# Nanobody variants against a Kitasatospora anti-sigma factor antagonist

Target, an anti-sigma factor antagonist from Kitasatospora: MHDHGTSVQAGAVALEDGADVEVRSGGDGTVVCRIAGDLDIESLAPARKALAEVLRGGNRLVVVDLAQVAFCDSSGLNMLLTARADALAAGAVLRLAAVSHPVERLLEITGAAAVFDVRPTVPAAIAELP

Starting nanobody: QLQLVESGGGLVQAGGSLRLSCTASGFLYQAGWFRQGPGKEREFVASIIIERGITYYADSVKGRFTISRDNAKNTLYLQMNSLKSEDTAVYYCATAEWISIRGYYEEKYDYWGKGTRVTVSS

A model of the two together, with the target as the first chain:
């Protein structure tokens, strides 16, 4: 197993391994966590870290925007299931929004769609207070 | 229209210190400093997550530069100590609507100041 450590905080633009993650306030104790790229064992670590940090932030609602997730396997699903469990333990609600086709397919095949609160868009996920 | 104005640049001898300020009509969620040296591409210096106060630094400035913010004045600071000739650059402040785990990329910032020049002489 080889680590591709090309992501260096040295003031230069560098390609980073793994999923890209952006976080923004959605108002009223809501945070939106937008994930792009692949969610598999080699790429999910940044997303797992960002979700864990967001869930420790005391938000009432965490919306995970999955529109730009190009691939997701059982490792990615496990990350989402763990985030849901952590949200519940923290007294927060976790919603998935704008689920891409690869993620939707995985949720259907595994039967996991039944355990997630899934909304078609980020605005729809934010609009209903938990 | 969000406006950012840098100040505090000037001529300073190597080993000296300088503090840059960036005043704004408002900072969004992530703010930072970038710089562009003569003949070089613009590069990341430091960033701060506004609400949490979490800071990040380029390796070349870590331990010498400090980013900070005055919550009451909508002002971002860059304290630059132990200056080197390599620190000569135009310094820009920037702010972003999204907090990115890759906030050292300039493409992650939405609004930019016009810059303030810092010259470090030997």
């Amino acid at each position: 197993m080889h680590d591709h450590g090309t992501s260096v905080q040295a003031g230069a633009v560098a390609l980073e391994d793994g999923a890209d993650v952006e976080v923004r306030s959605g108002g009223d104790g809501t945070v939106v966590c937008r994930i792009a790229g692949d969610l598999d064992i080699e790429s999910l670590a940044p997303a797992r870290k960002a979700l864990a940090e967001v869930l420790r932030g005391g938000n009432r609602l965490v919306v995970v925007d999955l529109a730009q997730v190009a691939f997701c396997d059982s490792s990615g699903l496990n990350m989402l299931l763990t985030a849901r469990a952590d949200a519940l333990a923290a007294g927060a609600v976790l919603r998935l929004a704008a689920v891409s086709h690869p993620v939707e397919r995985l949720l259907e095949i595994t039967g996991a769609a039944a355990v997630f609160d899934v909304r078609p868009t980020v605005p729809a996920a934010i609009a209903e207070l938990p | 229209q969000l406006q950012l104005v840098e100040s505090g640049g000037g001529l300073v001898q190597a080993g000296g210190s300088l503090r840059l300020s960036c005043t704004a009509s408002g900072f969004l969620y992530q703010a930072g400093w970038f710089r562009q040296g003569p003949g070089k591409e613009r590069e990341f210096v430091a960033s701060i997550i506004i609400e949490r106060g979490i800071t990040y630094y380029a390796d070349s400035v870590k331990g010498r530069f400090t980013i900070s913010r005055d919550n009451a004045k909508n002002t971002l600071y860059l304290q630059m100590n132990s200056l080197k000739s390599e620190d000569t650059a135009v310094y820009y402040c920037a702010t972003a609507e999204w907090i990115s785990i890759r906030g050292y990329y300039e493409e992650k910032y939405d609004y930019w100041g016009k810059g303030t020049r810092v010259t470090v002489s030997s």

The site centred on the target strand from Asp20 to Ser25 and the loop preceding it. The nanobody's CDR3 loop paired with that strand, with Ile99 and Ile101 making backbone hydrogen bonds to target Val23 and Val21. Numbering is sequential along each chain and follows no antibody scheme.

All structures and effects here are a model's predictions, plausible but untested. Each candidate was made from the incumbent, the best design up to that point, and compared with it.

## CDR3 and the flanking loops

The first candidate combined Ile54Gly with Ile101Thr, and predicted affinity fell. Binder Ile54 had no stable contact, whereas Ile101 had rested against target Asp20 and Val21. The candidate could not be placed reliably, leaving the cause unresolved.

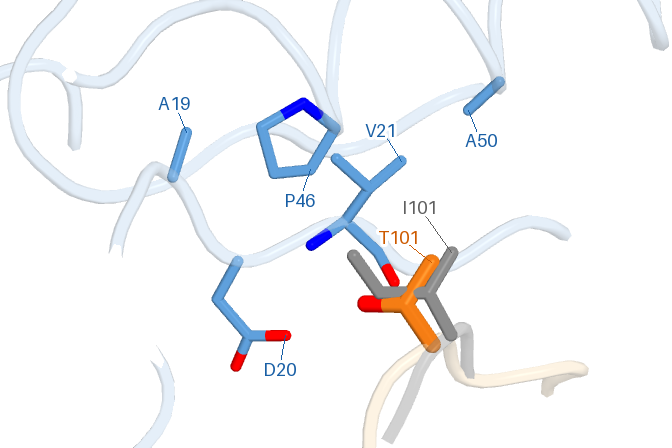
Ile101Thr overlaid on the incumbent's pose near target Asp20 and Val21, with the old side chain gray, the new one orange and target residues blue. Only one of the repeated predictions is pictured each time, with dashes for its possible hydrogen bonds; the text counts only contacts that most of the models share.

Gly103Pro raised predicted affinity and was carried forward. Neither residue made a lasting target contact, though the nanobody shifted and its Tyr104 left target Gln9. The contacts did not explain the gain, but proline restricts the backbone and may have steadied CDR3.

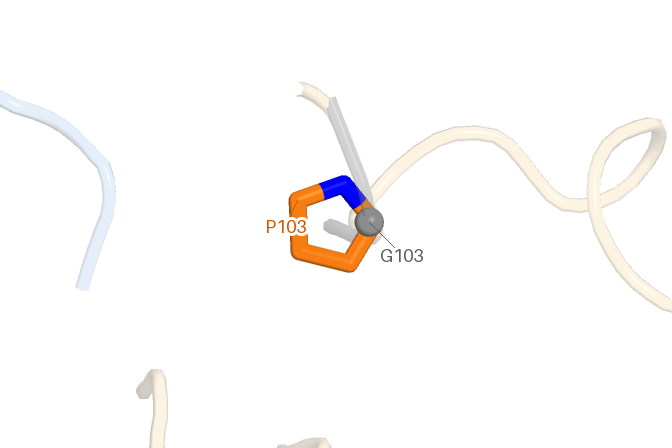
Gly103Pro, with no target residue near enough to draw.

With Arg52Asp and Tyr105Arg, predicted affinity rose sharply, and both entered the incumbent. Binder position 52 had no stable contact just before or after the change. The pose moved, and position 105 exchanged contact with target Val13 for a hydrogen bond to the target's Glu16 backbone. Arginine plausibly suited this acidic loop, although neither mutation was tested alone.

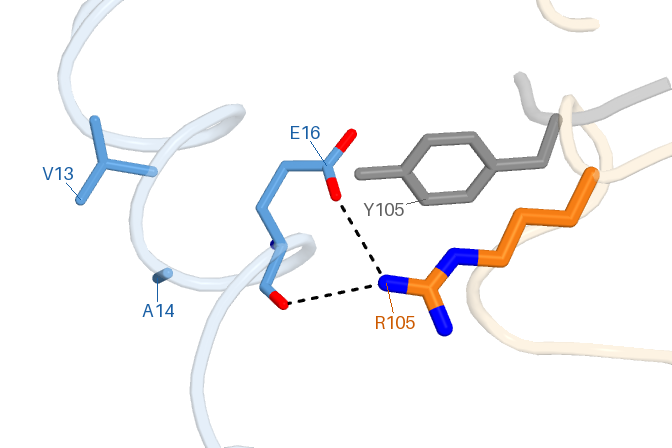
Tyr105Arg beside target Val13, Ala14 and Glu16.

Tyr29Gln with Asp52Ser brought a rise in predicted affinity, and this candidate became the incumbent. Like the tyrosine, Gln29 lay against target Arg24, but it also hydrogen-bonded to the target's Ser25 backbone. Binder position 52 still had no steady partner. Elsewhere, binder Tyr104 gained contact with target Ala14, and binder Arg102 lost its bond to target Gly18. The glutamine's bond may have helped, but its share could not be separated.

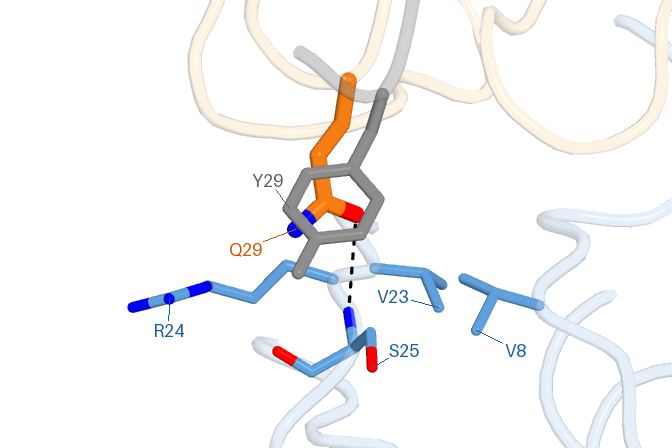
Tyr29Gln beside target Val23, Arg24 and Ser25.

## CDR3 along the target strand

Trp98Asp and Arg102Tyr together sent predicted affinity steeply down. Binder Trp98 had covered target Glu22, Val23, Arg24, Val32 and Arg34. Binder Arg102 had formed a salt bridge with target Asp20 and hydrogen bonds to the target backbone at Glu16 and Ala19. No dependable pose emerged, and losing either the broad ring or the positive charge could have been responsible.

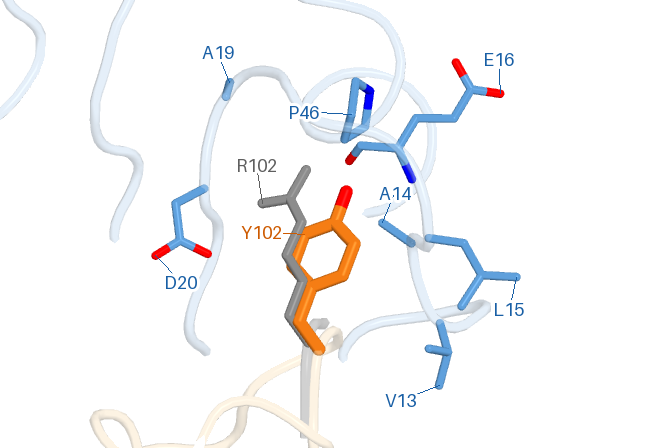
Arg102Tyr overlaid on the incumbent's pose near target Glu16, Ala19 and Asp20.

For Ile99Val with Arg102Met, predicted affinity fell sharply. The model found no convincing arrangement. Valine shortened a side chain that had reached target Val8, while methionine lacked the charge and hydrogen-bond donors of arginine. Either loss may have mattered.

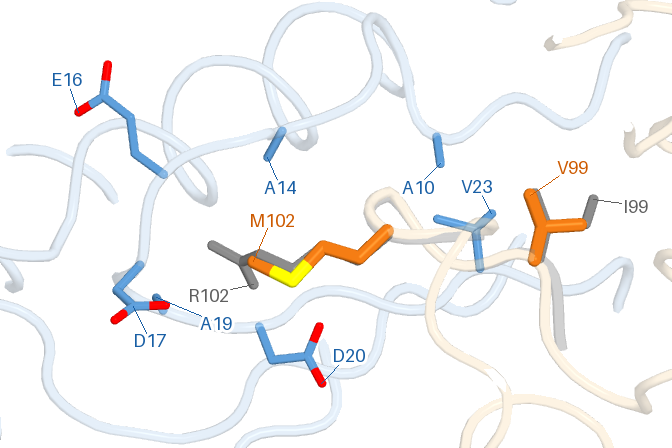
Arg102Met and Ile99Val overlaid on the incumbent's pose near target Glu16, Asp20 and Val23.

Ala96Ser plus Ile101Leu produced a large fall in predicted affinity. Binder position 96 had no stable contact in either form. Ile101 had nestled among target Ala10, Ala14 and Val21, with backbone bonds to Ala14 and Val21. Leucine kept Val21 and met target Pro46 but lost the alanines, and in the shifted pose binder Gln29 left the strand. Leucine's different branching may have fitted poorly between loop and strand.

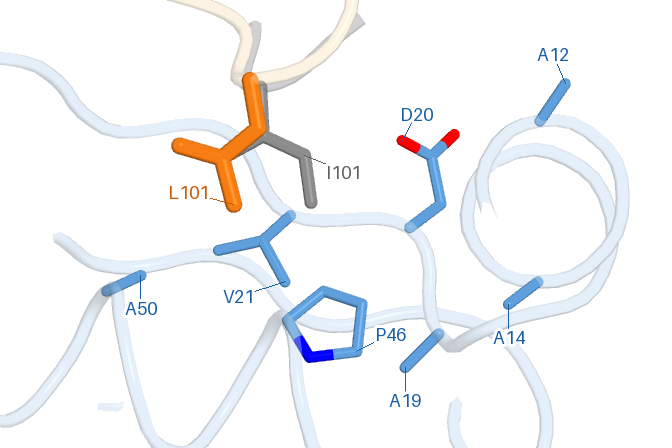
Ile101Leu among target Ala14, Val21 and Pro46.

Ile101Ser alone lowered predicted affinity greatly. Serine kept the backbone pairing with target Val21 and added a hydrogen bond there, but lost target Ala10 and Ala14 as the pose moved. The extra bond apparently could not replace isoleucine's nonpolar bulk.

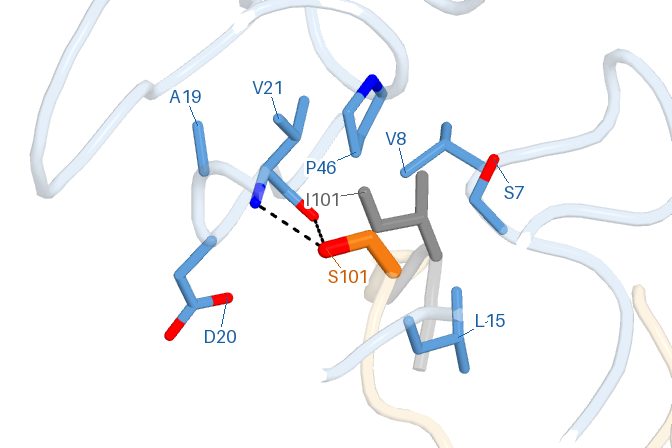
Ile101Ser near target Ala19, Asp20 and Val21.

Under Ile101Pro, predicted affinity dropped steeply. No reliable pose was obtained. Proline lacks a backbone amide hydrogen and fits strands poorly, so it probably disrupted the pairing with target Ala14 and Val21.

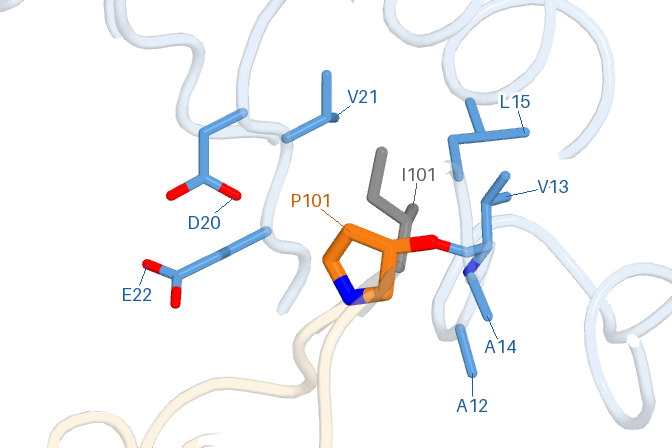
Ile101Pro near target Ala14, Asp20 and Val21.

Arg102Lys caused a large fall in predicted affinity. Lysine still touched target Asp20, but its salt bridge went to target Asp17, and the bonds to the target's Glu16 and Ala19 backbone disappeared. The nanobody shifted, and its Ile101 lost the bond to target Ala14. Charge alone seemed insufficient, perhaps because arginine's flat guanidinium group can bridge more widely spaced acceptors.

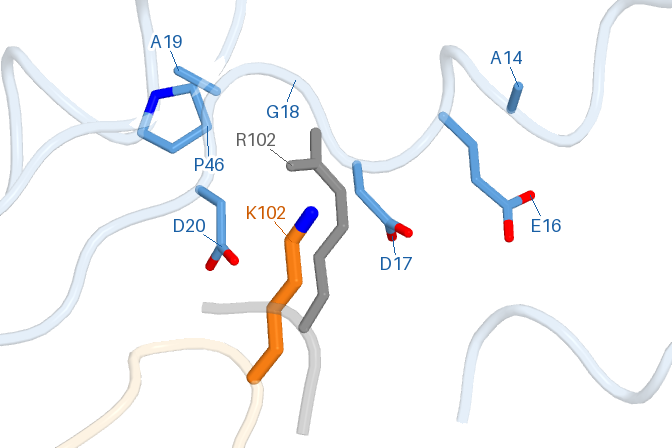
Arg102Lys beside target Glu16, Asp17, Ala19 and Asp20.

When Tyr56Met was paired with Trp98Arg, predicted affinity fell far below the incumbent's. Binder Tyr56 had leaned on target Val13, and Trp98 had lain across a patch including target Arg24 and Arg34. Another arginine there may have been repelled, but the pose was too uncertain to show this, and the mutations were not separated.

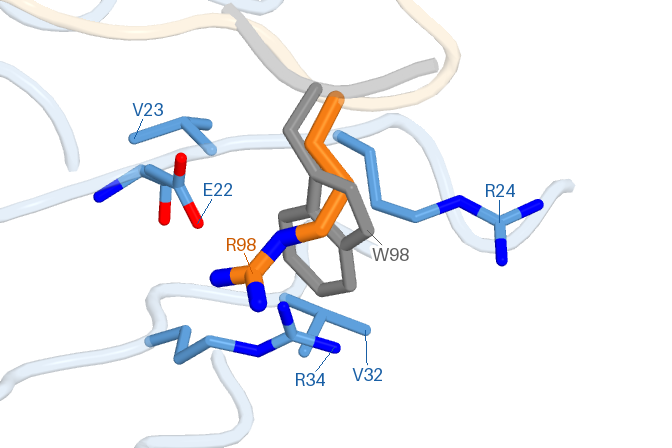
Trp98Arg overlaid on the incumbent's pose against target Glu22, Arg24, Val32 and Arg34.

Ser100Thr with Ile101Thr cut predicted affinity sharply. Binder position 100 only grazed the target strand before and after. In the altered pose, Thr101 merely brushed target Val13 and Val21, without isoleucine's backbone bonds. Threonine branches like isoleucine but is smaller and polar, which made it the likelier cause.

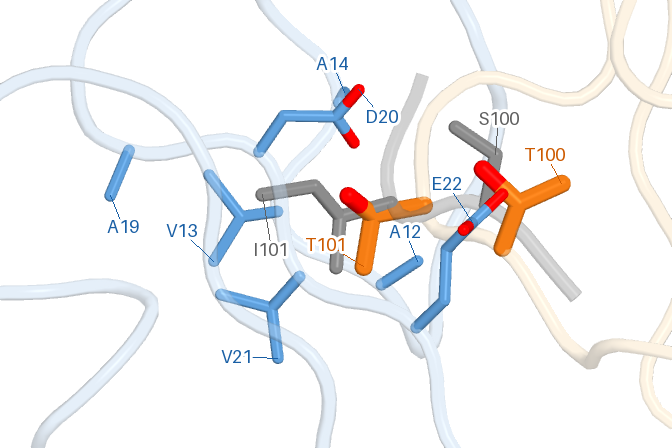
Ile101Thr and Ser100Thr near target Val13, Ala14, Val21 and Glu22.

After Glu97Arg, predicted affinity fell steeply. Binder Glu97 had formed a salt bridge with target Arg24. The candidate could not be positioned with confidence, and the charge reversal probably turned an attraction into a repulsion.

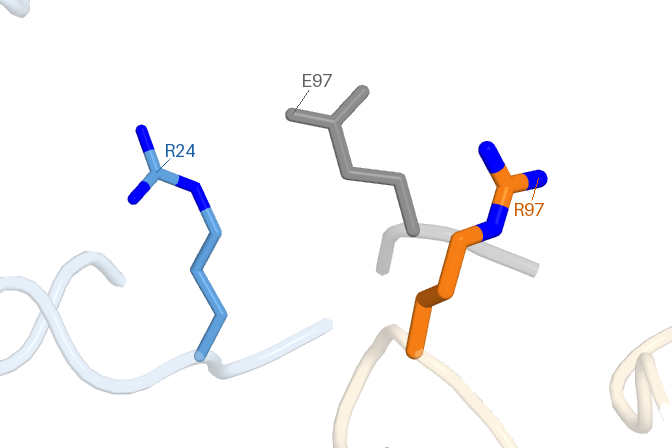
Glu97Arg beside target Arg24.

## The rim and the target loop

Ile49Trp and Ile99Lys led to a large drop in predicted affinity. Binder Ile49 had only skimmed target Val8, and tryptophan found no stable partner. Lys99 kept the backbone bond to target Val23 and lay against that residue, but lost Val8. The pose shifted, and binder Ile101 parted from target Ala14. A charge among valines, or the added bulk at position 49, may have been unfavorable.

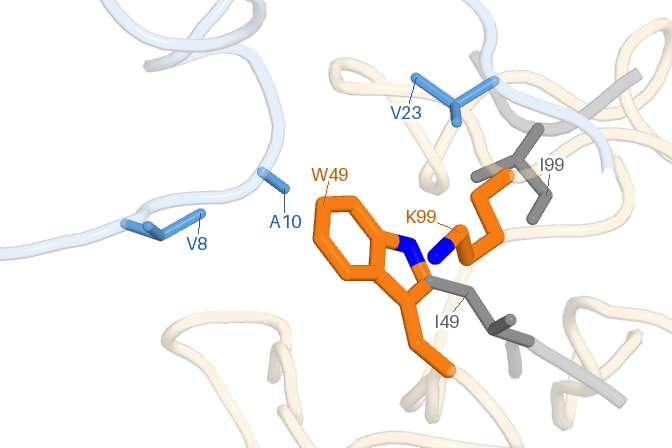
Ile99Lys and Ile49Trp near target Val8, Ala10 and Val23.

The candidate carrying Gln29Trp and Ser100Pro showed a steep fall in predicted affinity. It had no trustworthy pose. Tryptophan may have forfeited glutamine's bond to target Ser25, and proline may have distorted the paired backbone between binder Ile99 and Ile101.

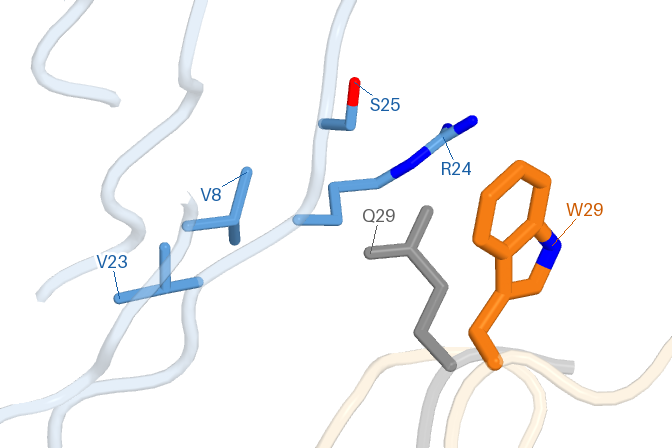
Gln29Trp overlaid on the incumbent's pose near target Arg24 and Ser25.

Ile54Val with Tyr56Met lowered predicted affinity. These positions lost their respective contacts with target Gln9 and Val13. As the nanobody moved, its Arg102 gained bonds to the target loop's backbone, but its Ile99 left target Val8 and its Ile101 left target Ala14. The outer contacts may therefore have helped seat the loop against CDR3.

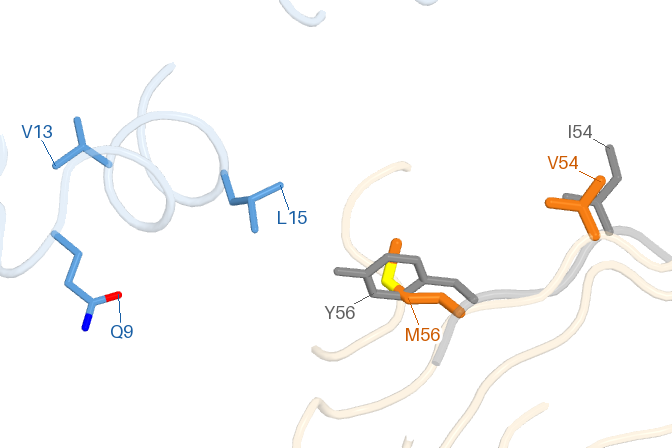
Tyr56Met and Ile54Val near target Gln9, Val13 and Leu15.

With Ile99Val and Ile101Leu, predicted affinity fell greatly. Backbone pairing with target Val23 and Val21 survived, but these positions lost target Val8, Ala10 and Ala14, and leucine again met target Pro46. New bonds from binder Arg102 to the target backbone did not compensate. Side-chain shape seemed to matter even when hydrophobic character was retained.

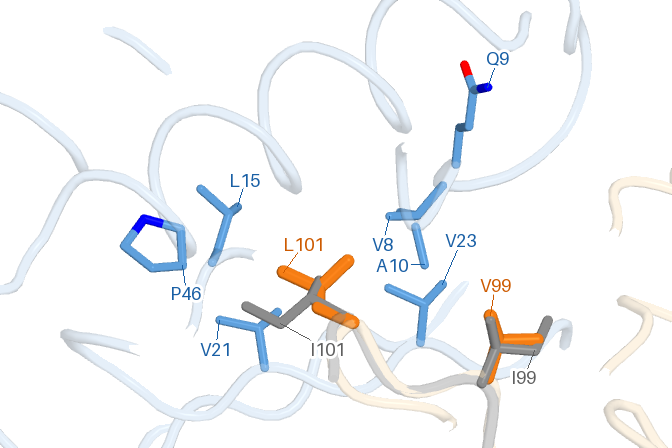
Ile101Leu and Ile99Val near target Val8, Val21, Val23 and Pro46.

Tyr56Phe and Tyr104Phe gave a fall in predicted affinity. Binder Phe56 left target Val13 and scarcely reached target Gln9. Binder Tyr104 had lain along target Val13, Ala14 and Leu15 and bonded to the Ala14 backbone, whereas Phe104 sat against target Glu16 in a shifted pose. One or both hydroxyl groups probably helped position the rings.

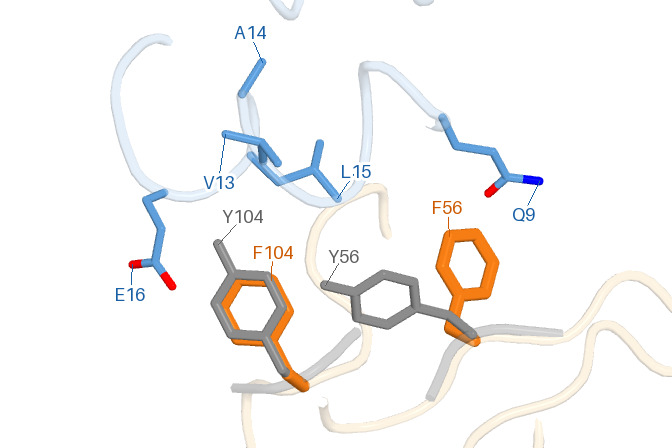
Tyr104Phe and Tyr56Phe near target Gln9, Val13, Ala14 and Glu16.

## The whole interface

The best design carried Tyr29Gln, Arg52Ser, Gly103Pro and Tyr105Arg relative to the start, and its predicted affinity was far higher.

Final nanobody: QLQLVESGGGLVQAGGSLRLSCTASGFLQQAGWFRQGPGKEREFVASIIIESGITYYADSVKGRFTISRDNAKNTLYLQMNSLKSEDTAVYYCATAEWISIRPYREEKYDYWGKGTRVTVSS

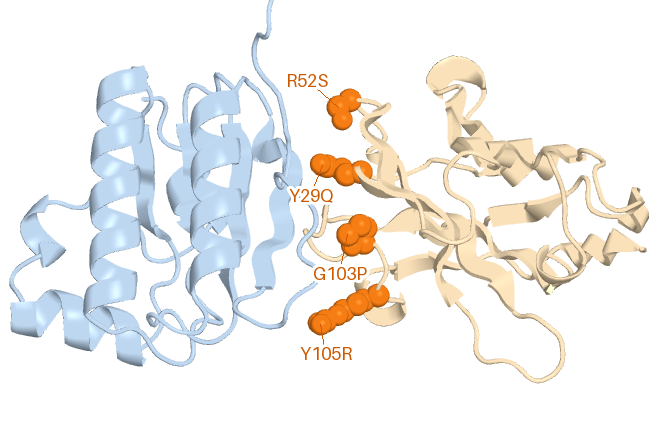
The final complex, with the target pale blue, the binder pale orange and side chains that differ from the start as orange spheres.

The predictions favored a binder that paired with the target strand while also holding the preceding loop. That meant isoleucine at binder positions 99 and 101, reaching target Val8, Ala10 and Ala14, and arginine at 102 for target Asp20 and the nearby backbone. An acidic residue at binder position 97 suited target Arg24, with tryptophan's broad ring at 98 beside it. Single mutations supported the preferences at 97, 101 and 102, while those at 98 and 99 rested on paired changes.

Around this core, the predictions favored proline at binder position 103, which in the final design touched target Val13. Less directly, they favored glutamine at 29, isoleucine at 54, tyrosines at 56 and 104, and arginine at 105, which ended in a salt bridge with target Asp17. Binder Lys108 paired with target Asp20 and Glu22 but was never varied. The predictions argued against proline within the paired stretch, positive charge facing target Arg24, smaller or polar residues at binder position 101, and even seemingly mild exchanges such as leucine at 101 or lysine at 102.